# Variants of a nanobody against aldoketomutase

The target was a bacterial aldoketomutase: MRIAHTMLRVKSMDESLDFYTNKLGLELRSHKELPGAEADLAFIRDPKSGHEIELTYNHDGRDYDLGDAFGHIAFYVESVDETFEEWRAKGVSFSLEPKTMKNGTRIAFAVDPTGYKIELIEAPEQA

The starting nanobody, numbered sequentially rather than by an antibody scheme: QVQLVESGGGLVQAGGSLRLSCAASGFTSRITIMHWYRQAPGKEREWVAAIFVSNGGTHYADSVKGRFTISRDNAKNTVYLQMNSLKPEDTAVYYCNVYAYDEKRRSRHYWGQGTQVTVSA

Every structure and outcome here was computed, and none was measured.

## 1. F52S

Introducing F52S into the binder sharply lowered its predicted affinity for the target. In the starting design, this CDR2 phenylalanine lay against L17, D18 and N22 on a target helix. With serine there, the binder had no reliable placement. Presumably a small polar group could not replace the broad, water-excluding face of the ring. The starting design remained the incumbent, our best so far.

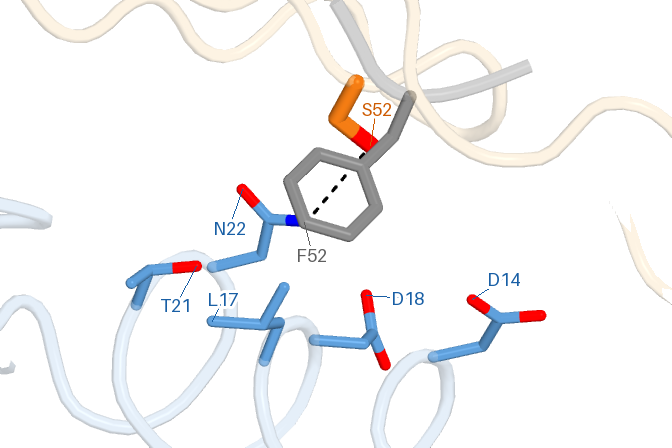
F52S near target L17, D18 and N22, with the old side chain in gray, the new one in orange and target residues in blue. Throughout, dashed lines are the polar contacts of just the one model drawn; the discussion ignores those that don't recur across predictions.

## 2. N55R/T58R

With N55R/T58R in place, predicted binding fell steeply. Both positions were in CDR2, where N55 had hydrogen-bonded to target D18 and T58 had no stable partner. You might expect an arginine to welcome a nearby aspartate, but the model could not settle on a complex. The added bulk or charge may have been responsible, and we could not tell which mutation mattered more.

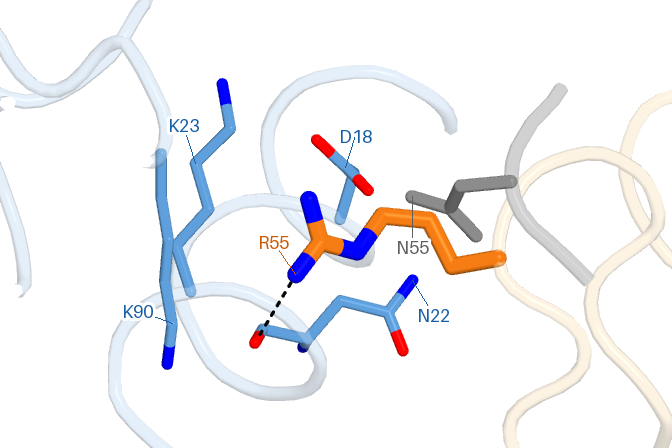
N55R beside target D18, N22, K23 and K90.

## 3. S107V

S107V, applied to this binder, yielded a tighter predicted binder of the target. The CDR3 serine had rested against Y57 on a target strand. Valine kept that contact and added a hydrogen bond to Y57 through the backbone. Elsewhere, binder R30 formed a salt bridge with target D14 and binder Y101 settled against the same aspartate, while binder R108 lost its salt bridge to target E33.

Why might valine help? It offers a tyrosine ring more nonpolar surface, and its branched shape may have steadied the loop. This variant became the incumbent.

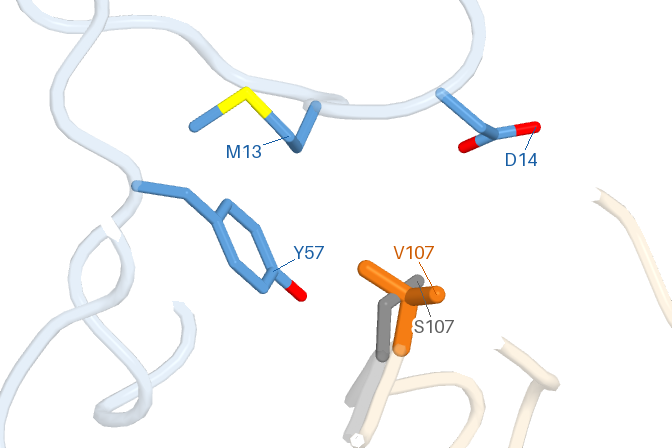
S107V with target M13, D14 and Y57.

## 4. Y101R

Here's what Y101R did to this binder: it left predicted affinity about the same. The CDR3 tyrosine had hydrogen-bonded to target S12 and D14 and leaned on the latter. Arginine kept the bond to S12 and made a salt bridge to D14, which also gained a hydrogen bond from binder T32.

However, binder R30 lost its own bridge to D14, so one arginine may simply have displaced another. Hydrogen bonds from binder H35 to target H31 and from binder R108 to target H59 also disappeared. We kept the incumbent, with its tyrosine.

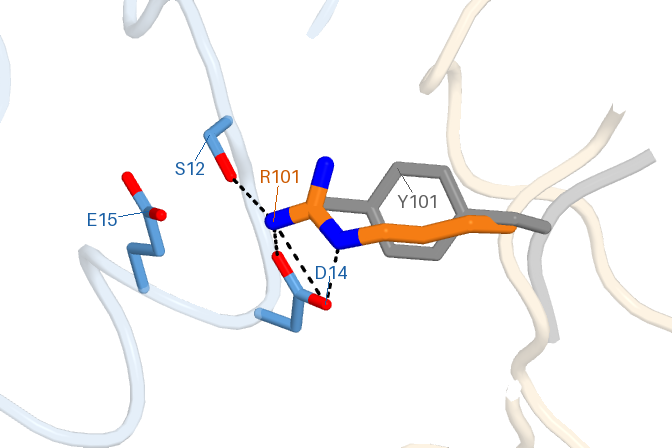
Y101R with target S12, D14 and E15.

## 5. F52I/Y101I

As a variant of the incumbent, F52I/Y101I was predicted to be a much weaker binder. I52 only grazed target T21, giving up the ring's hold on L17, D18 and N22. I101, with no polar group to offer S12 or D14, merely brushed the aspartate. Binder H59 also exchanged its hydrogen bonds to target T21 and N22 for a bond to the backbone of L28. Being hydrophobic was apparently not enough, though the blame could not be divided between the mutations.

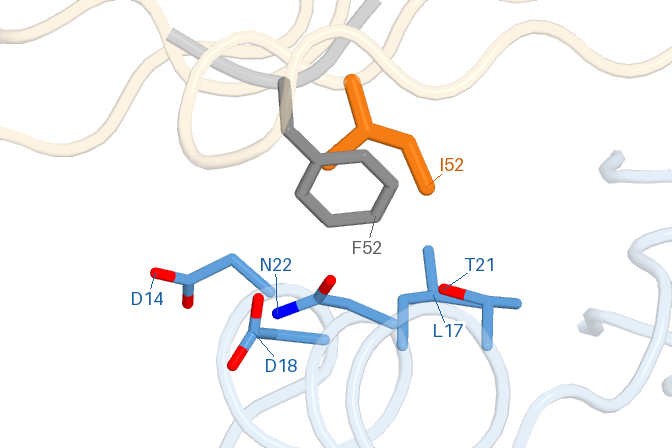
F52I against target L17, D18, T21 and N22.

## 6. F52V

F52V on the target: a probable impairment, and a large one. The phenylalanine's contacts with target L17, D18 and N22 gave way to a complex with no dependable geometry. This mutation stood alone and kept the position nonpolar, which suggested that the ring's size and flat shape mattered as well as its dislike of water.

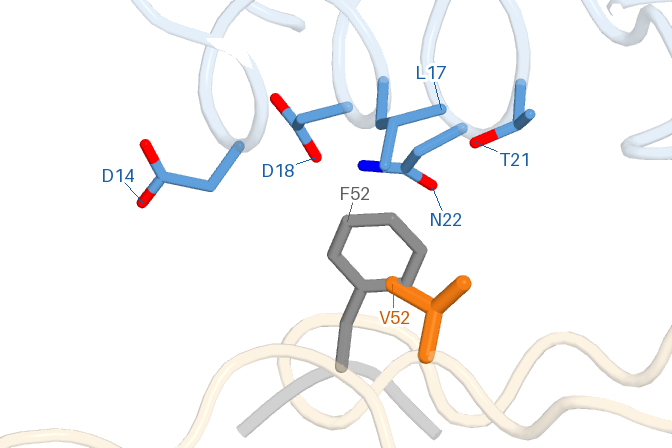
F52V with target D14, L17, D18, T21 and N22.

## 7. R105Y

Introducing R105Y into the binder greatly reduced its predicted affinity. Neither arginine nor tyrosine at this CDR3 position made lasting contact with the target, so direct contacts did not explain the result. Binder R30 lost its salt bridge to target D14, binder Y101 its hydrogen bond to D14, and binder R108 its hydrogen bond to target H59. Perhaps the tyrosine altered how the loop sat.

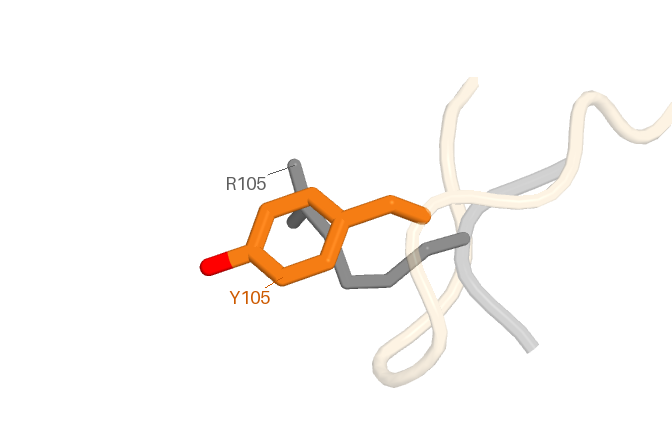
R105Y, with no target residue close enough to be drawn.

## 8. Y99R/Y101N

With Y99R/Y101N in place, predicted binding dropped a long way. Y99, in CDR3, had nestled among target M13, D14, H31 and D40 and hydrogen-bonded to D40. Arginine still touched M13 and H31 and made salt bridges to both aspartates. The shorter N101, meanwhile, let go of target S12 and D14, and binder R30 lost its bridge to D14.

Notice that the new salt bridges did not rescue this variant. Burying charges carries a cost, and a flexible arginine may have filled the site less well than a ring, but the change at 101 could also account for the loss.

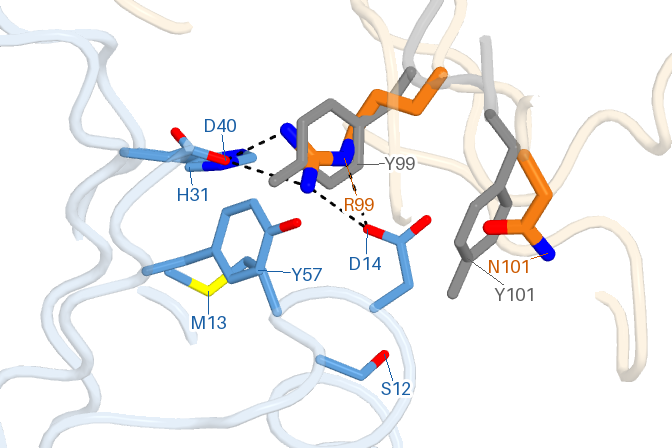
Y99R/Y101N among target S12, M13, D14, H31, D40 and Y57.

## 9. R105G/H109F

R105G/H109F, applied to this binder, gave a tighter complex in the prediction. Position 105 stayed clear of the target. Further along CDR3, H109 had lain against H31 and E33 on the target's sheet and hydrogen-bonded to D40. Phenylalanine gave up that bond but made close contact with all of these residues. Binder R108 lost touch with target H59.

Even charged and polar side chains have carbon surfaces, and a phenyl ring may have covered them well. Glycine may also have eased a turn in the loop. Neither mutation was tested alone, and both joined S107V in the new incumbent.

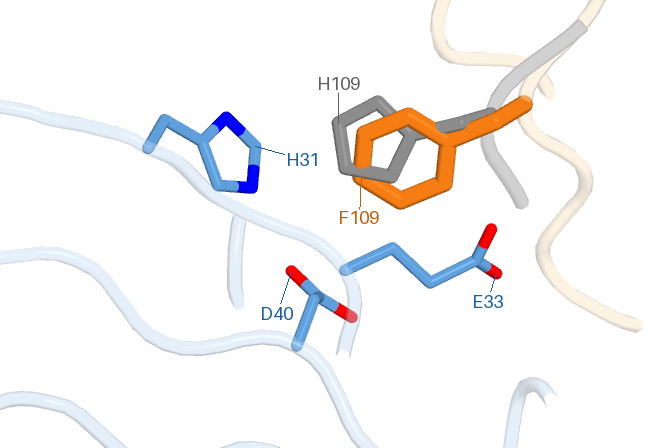
H109F with target H31, E33 and D40.

## 10. F52H/G57E

Here's what F52H/G57E did to this binder: it cut predicted affinity severely. Binder G57, in CDR2, had only skimmed target N22, while F52 had covered the adjacent helix surface. The variant had no trustworthy docking position. Histidine is smaller and more polar than phenylalanine, and glutamate put bulk and charge where there had been no side chain. Either could have disturbed the fit.

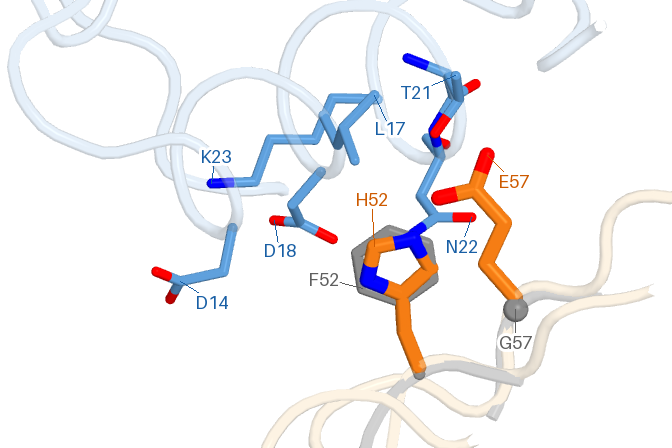
F52H/G57E, laid onto the earlier design's pose, near target L17, D18, T21, N22 and K23.

## 11. I33S/H59R

As a variant of the incumbent, I33S/H59R was expected to bind far more weakly. Binder I33, in CDR1, had touched target D14. Binder H59, in CDR2, had hydrogen-bonded to target T21 and N22 while resting on T21 and L28. The new complex was too uncertain to read contacts from. Serine removed nonpolar surface, and arginine may have been too long for the histidine's niche, but their effects could not be separated.

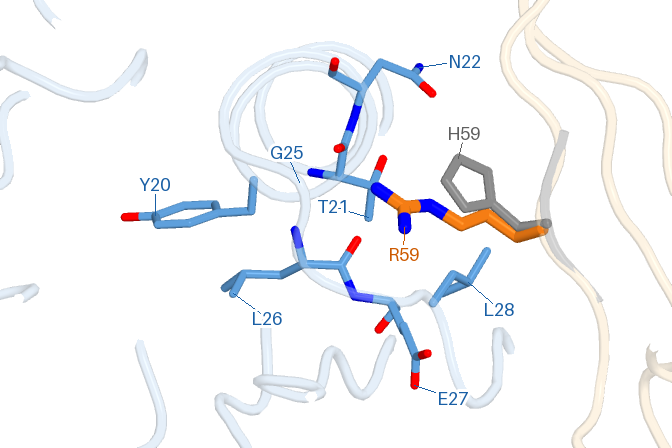
H59R, laid onto the earlier design's pose, near target T21, N22 and L28.

## 12. Y101K/F109Y

Y101K/F109Y on the target: probably a major impairment. Lysine kept the hydrogen bond to target S12 and formed salt bridges with D14 and E15. Y109 hydrogen-bonded to target H31 and D40, but its ring no longer lay against H31. Binder H35 lost its hydrogen bond to H31, and binder Y99 its snug contact with D40.

The new polar contacts looked attractive, yet they may not have repaid the cost of shedding water and unsettling their neighbors. Either mutation could have contributed.

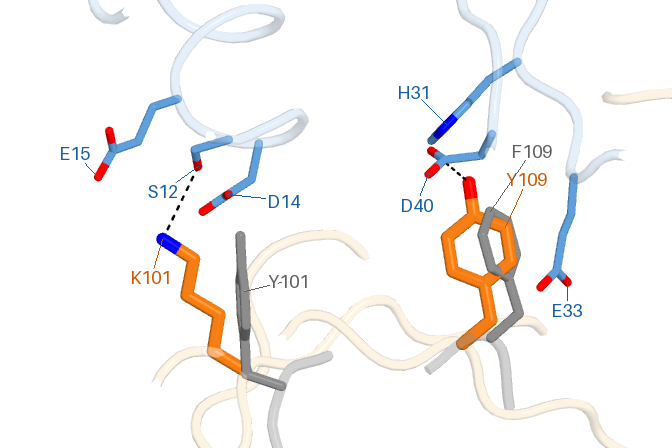
Y101K/F109Y with target S12, D14, E15, H31, E33 and D40.

## 13. F109L

Introducing F109L into the binder lowered its computed affinity substantially. Leucine touched the same target residues as phenylalanine: H31, E33 and D40. Hydrogen bonds from binder H35 to target H31 and from binder Y101 to target S12 were lost, although the former had also vanished with Y101R at no net cost. The contacts therefore explained little. A reasonable inference was that a flat ring fitted this surface better than a branched chain.

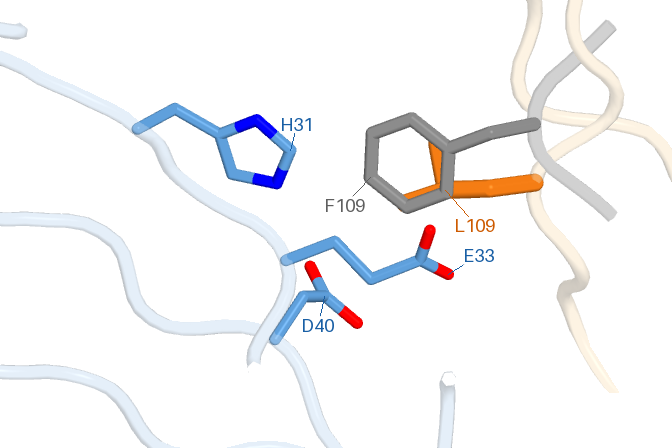
F109L with target H31, E33 and D40.

## 14. N55L/F109Y

With N55L/F109Y in place, modelled binding fell heavily. Leucine could not make the asparagine's hydrogen bond to target D18 and only just reached that residue. Y109 preserved the contacts with target H31, E33 and D40 and added hydrogen bonds to H31 and D40. Tyrosine at 109 had again appeared in a much poorer variant, but again with a companion, so the case against its hydroxyl remained circumstantial.

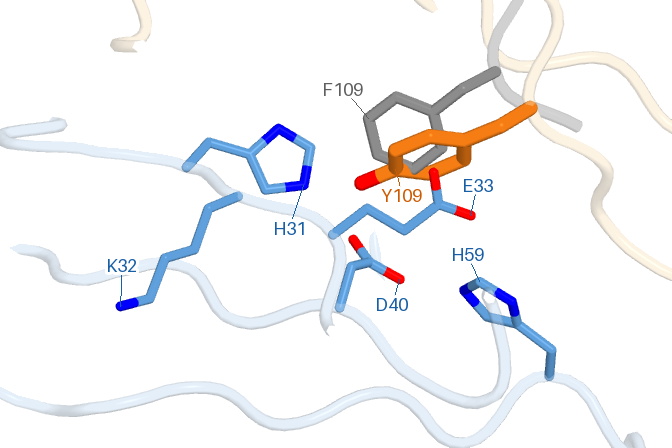
F109Y near target H31, K32, E33, D40 and H59.

## 15. F52Y/F109S

F52Y/F109S, applied to this binder, yielded a far looser predicted binder. One mutation added a hydroxyl to the ring facing target L17, D18 and N22, and the other removed the ring covering target H31, E33 and D40. No convincing arrangement of the partners emerged. With both patches altered, we could not say whether tyrosine at 52 was tolerable by itself.

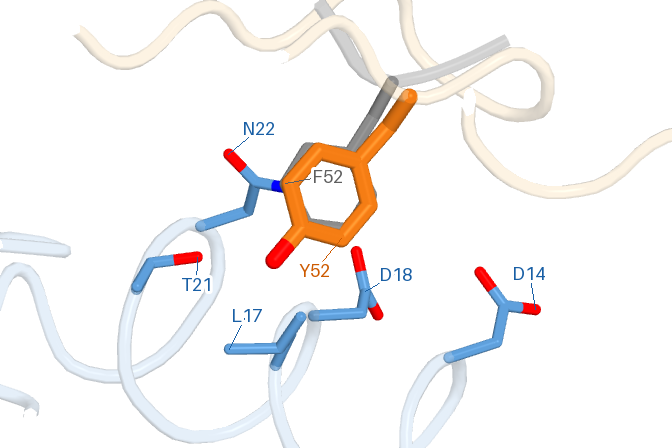
F52Y beside target L17, D18, T21 and N22.

## 16. F109S

Here's what F109S alone did to this binder: it lowered predicted affinity by a wide margin. Serine hydrogen-bonded to target E33, but the ring's coverage of H31, E33 and D40 was gone, and the binder shifted on the target. Binder H35, Y99 and Y101 lost interactions with target H31, D14 and S12, respectively. The ring seemed to help seat its neighbors. Its removal was damaging enough that the previous result need not have involved F52Y.

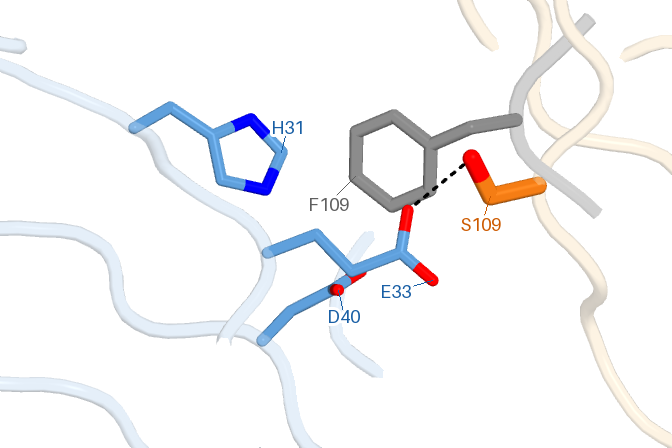
F109S with target H31, E33 and D40.

## 17. F52L/Y99M

As a variant of the incumbent, F52L/Y99M was a much weaker binder in the prediction. L52 retained only target L17, and M99 only target M13. The contacts those rings had made with polar residues were lost, including the hydrogen bond from Y99 to target D40. Binder H59 also lost its bond to target N22, while binder F109 gained contact with target H59. The replacements apparently covered too little of their sites, though neither was tested separately.

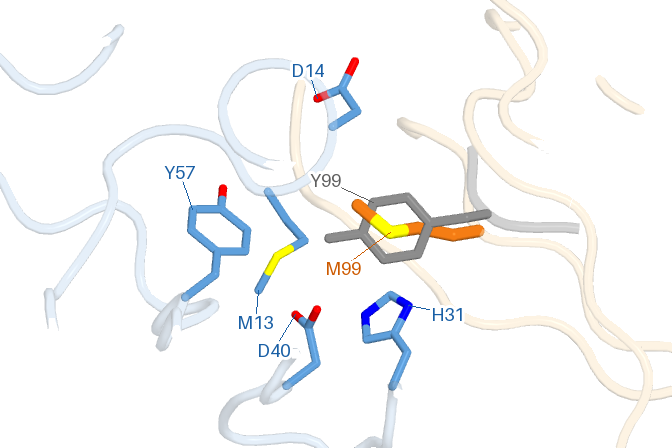
Y99M among target M13, D14, H31, D40 and Y57.

## The final design

The best design was variant 9, carrying R105G/S107V/H109F: QVQLVESGGGLVQAGGSLRLSCAASGFTSRITIMHWYRQAPGKEREWVAAIFVSNGGTHYADSVKGRFTISRDNAKNTVYLQMNSLKPEDTAVYYCNVYAYDEKGRVRFYWGQGTQVTVSA

All of its mutations lay in CDR3. It was predicted to bind far better than the start, with an interface modelled with confidence.

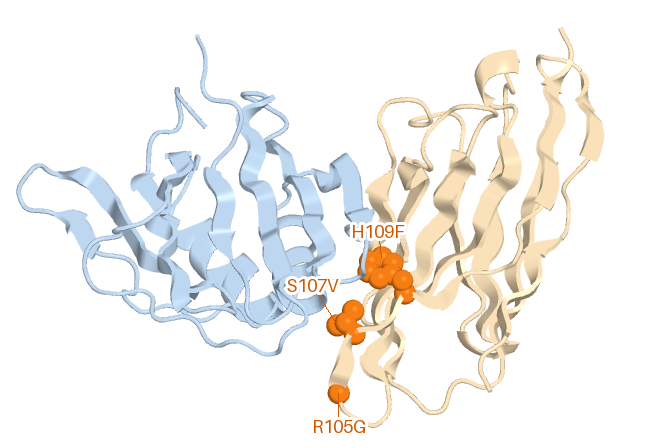
The whole final complex, with the target in pale blue, the binder in pale orange and the side chains that differ from the start as orange spheres.

## What this target wants

So what did the predictions favor? Above all, aromatic rings across a fairly polar surface. Binder F52 covered the target helix at L17, D18 and N22, and binder F109 covered the sheet at H31, E33 and D40. Smaller replacements at either position, polar or nonpolar, fared badly when tested alone. Binder Y99 spanned target M13, D14, H31 and D40, although it was only ever changed alongside another residue.

Around these rings, the predictions favored nonpolar valine at binder 107 against target Y57, and a long hydrogen-bond donor, tyrosine or arginine, at binder 101 near target S12 and D14. Glycine at binder 105 worked together with F109, whereas tyrosine there was costly.

The final model also retained the compact hydrogen-bonding residues N55 and H59 of the binder, facing the target helix, and binder R30 paired with target D14. The framework contributed too, though it was never varied: H35 and Y37 bonded to target H31, W47 lay along target L28 to S30, and E44, D62 and K65 paired with target K32, R45 and E27, respectively.

The predictions argued against shrinking the rings, and they offered no support for adding positive charge just because an acidic residue was nearby. On this target, a close fit appeared to count for more than an extra salt bridge or hydrogen bond.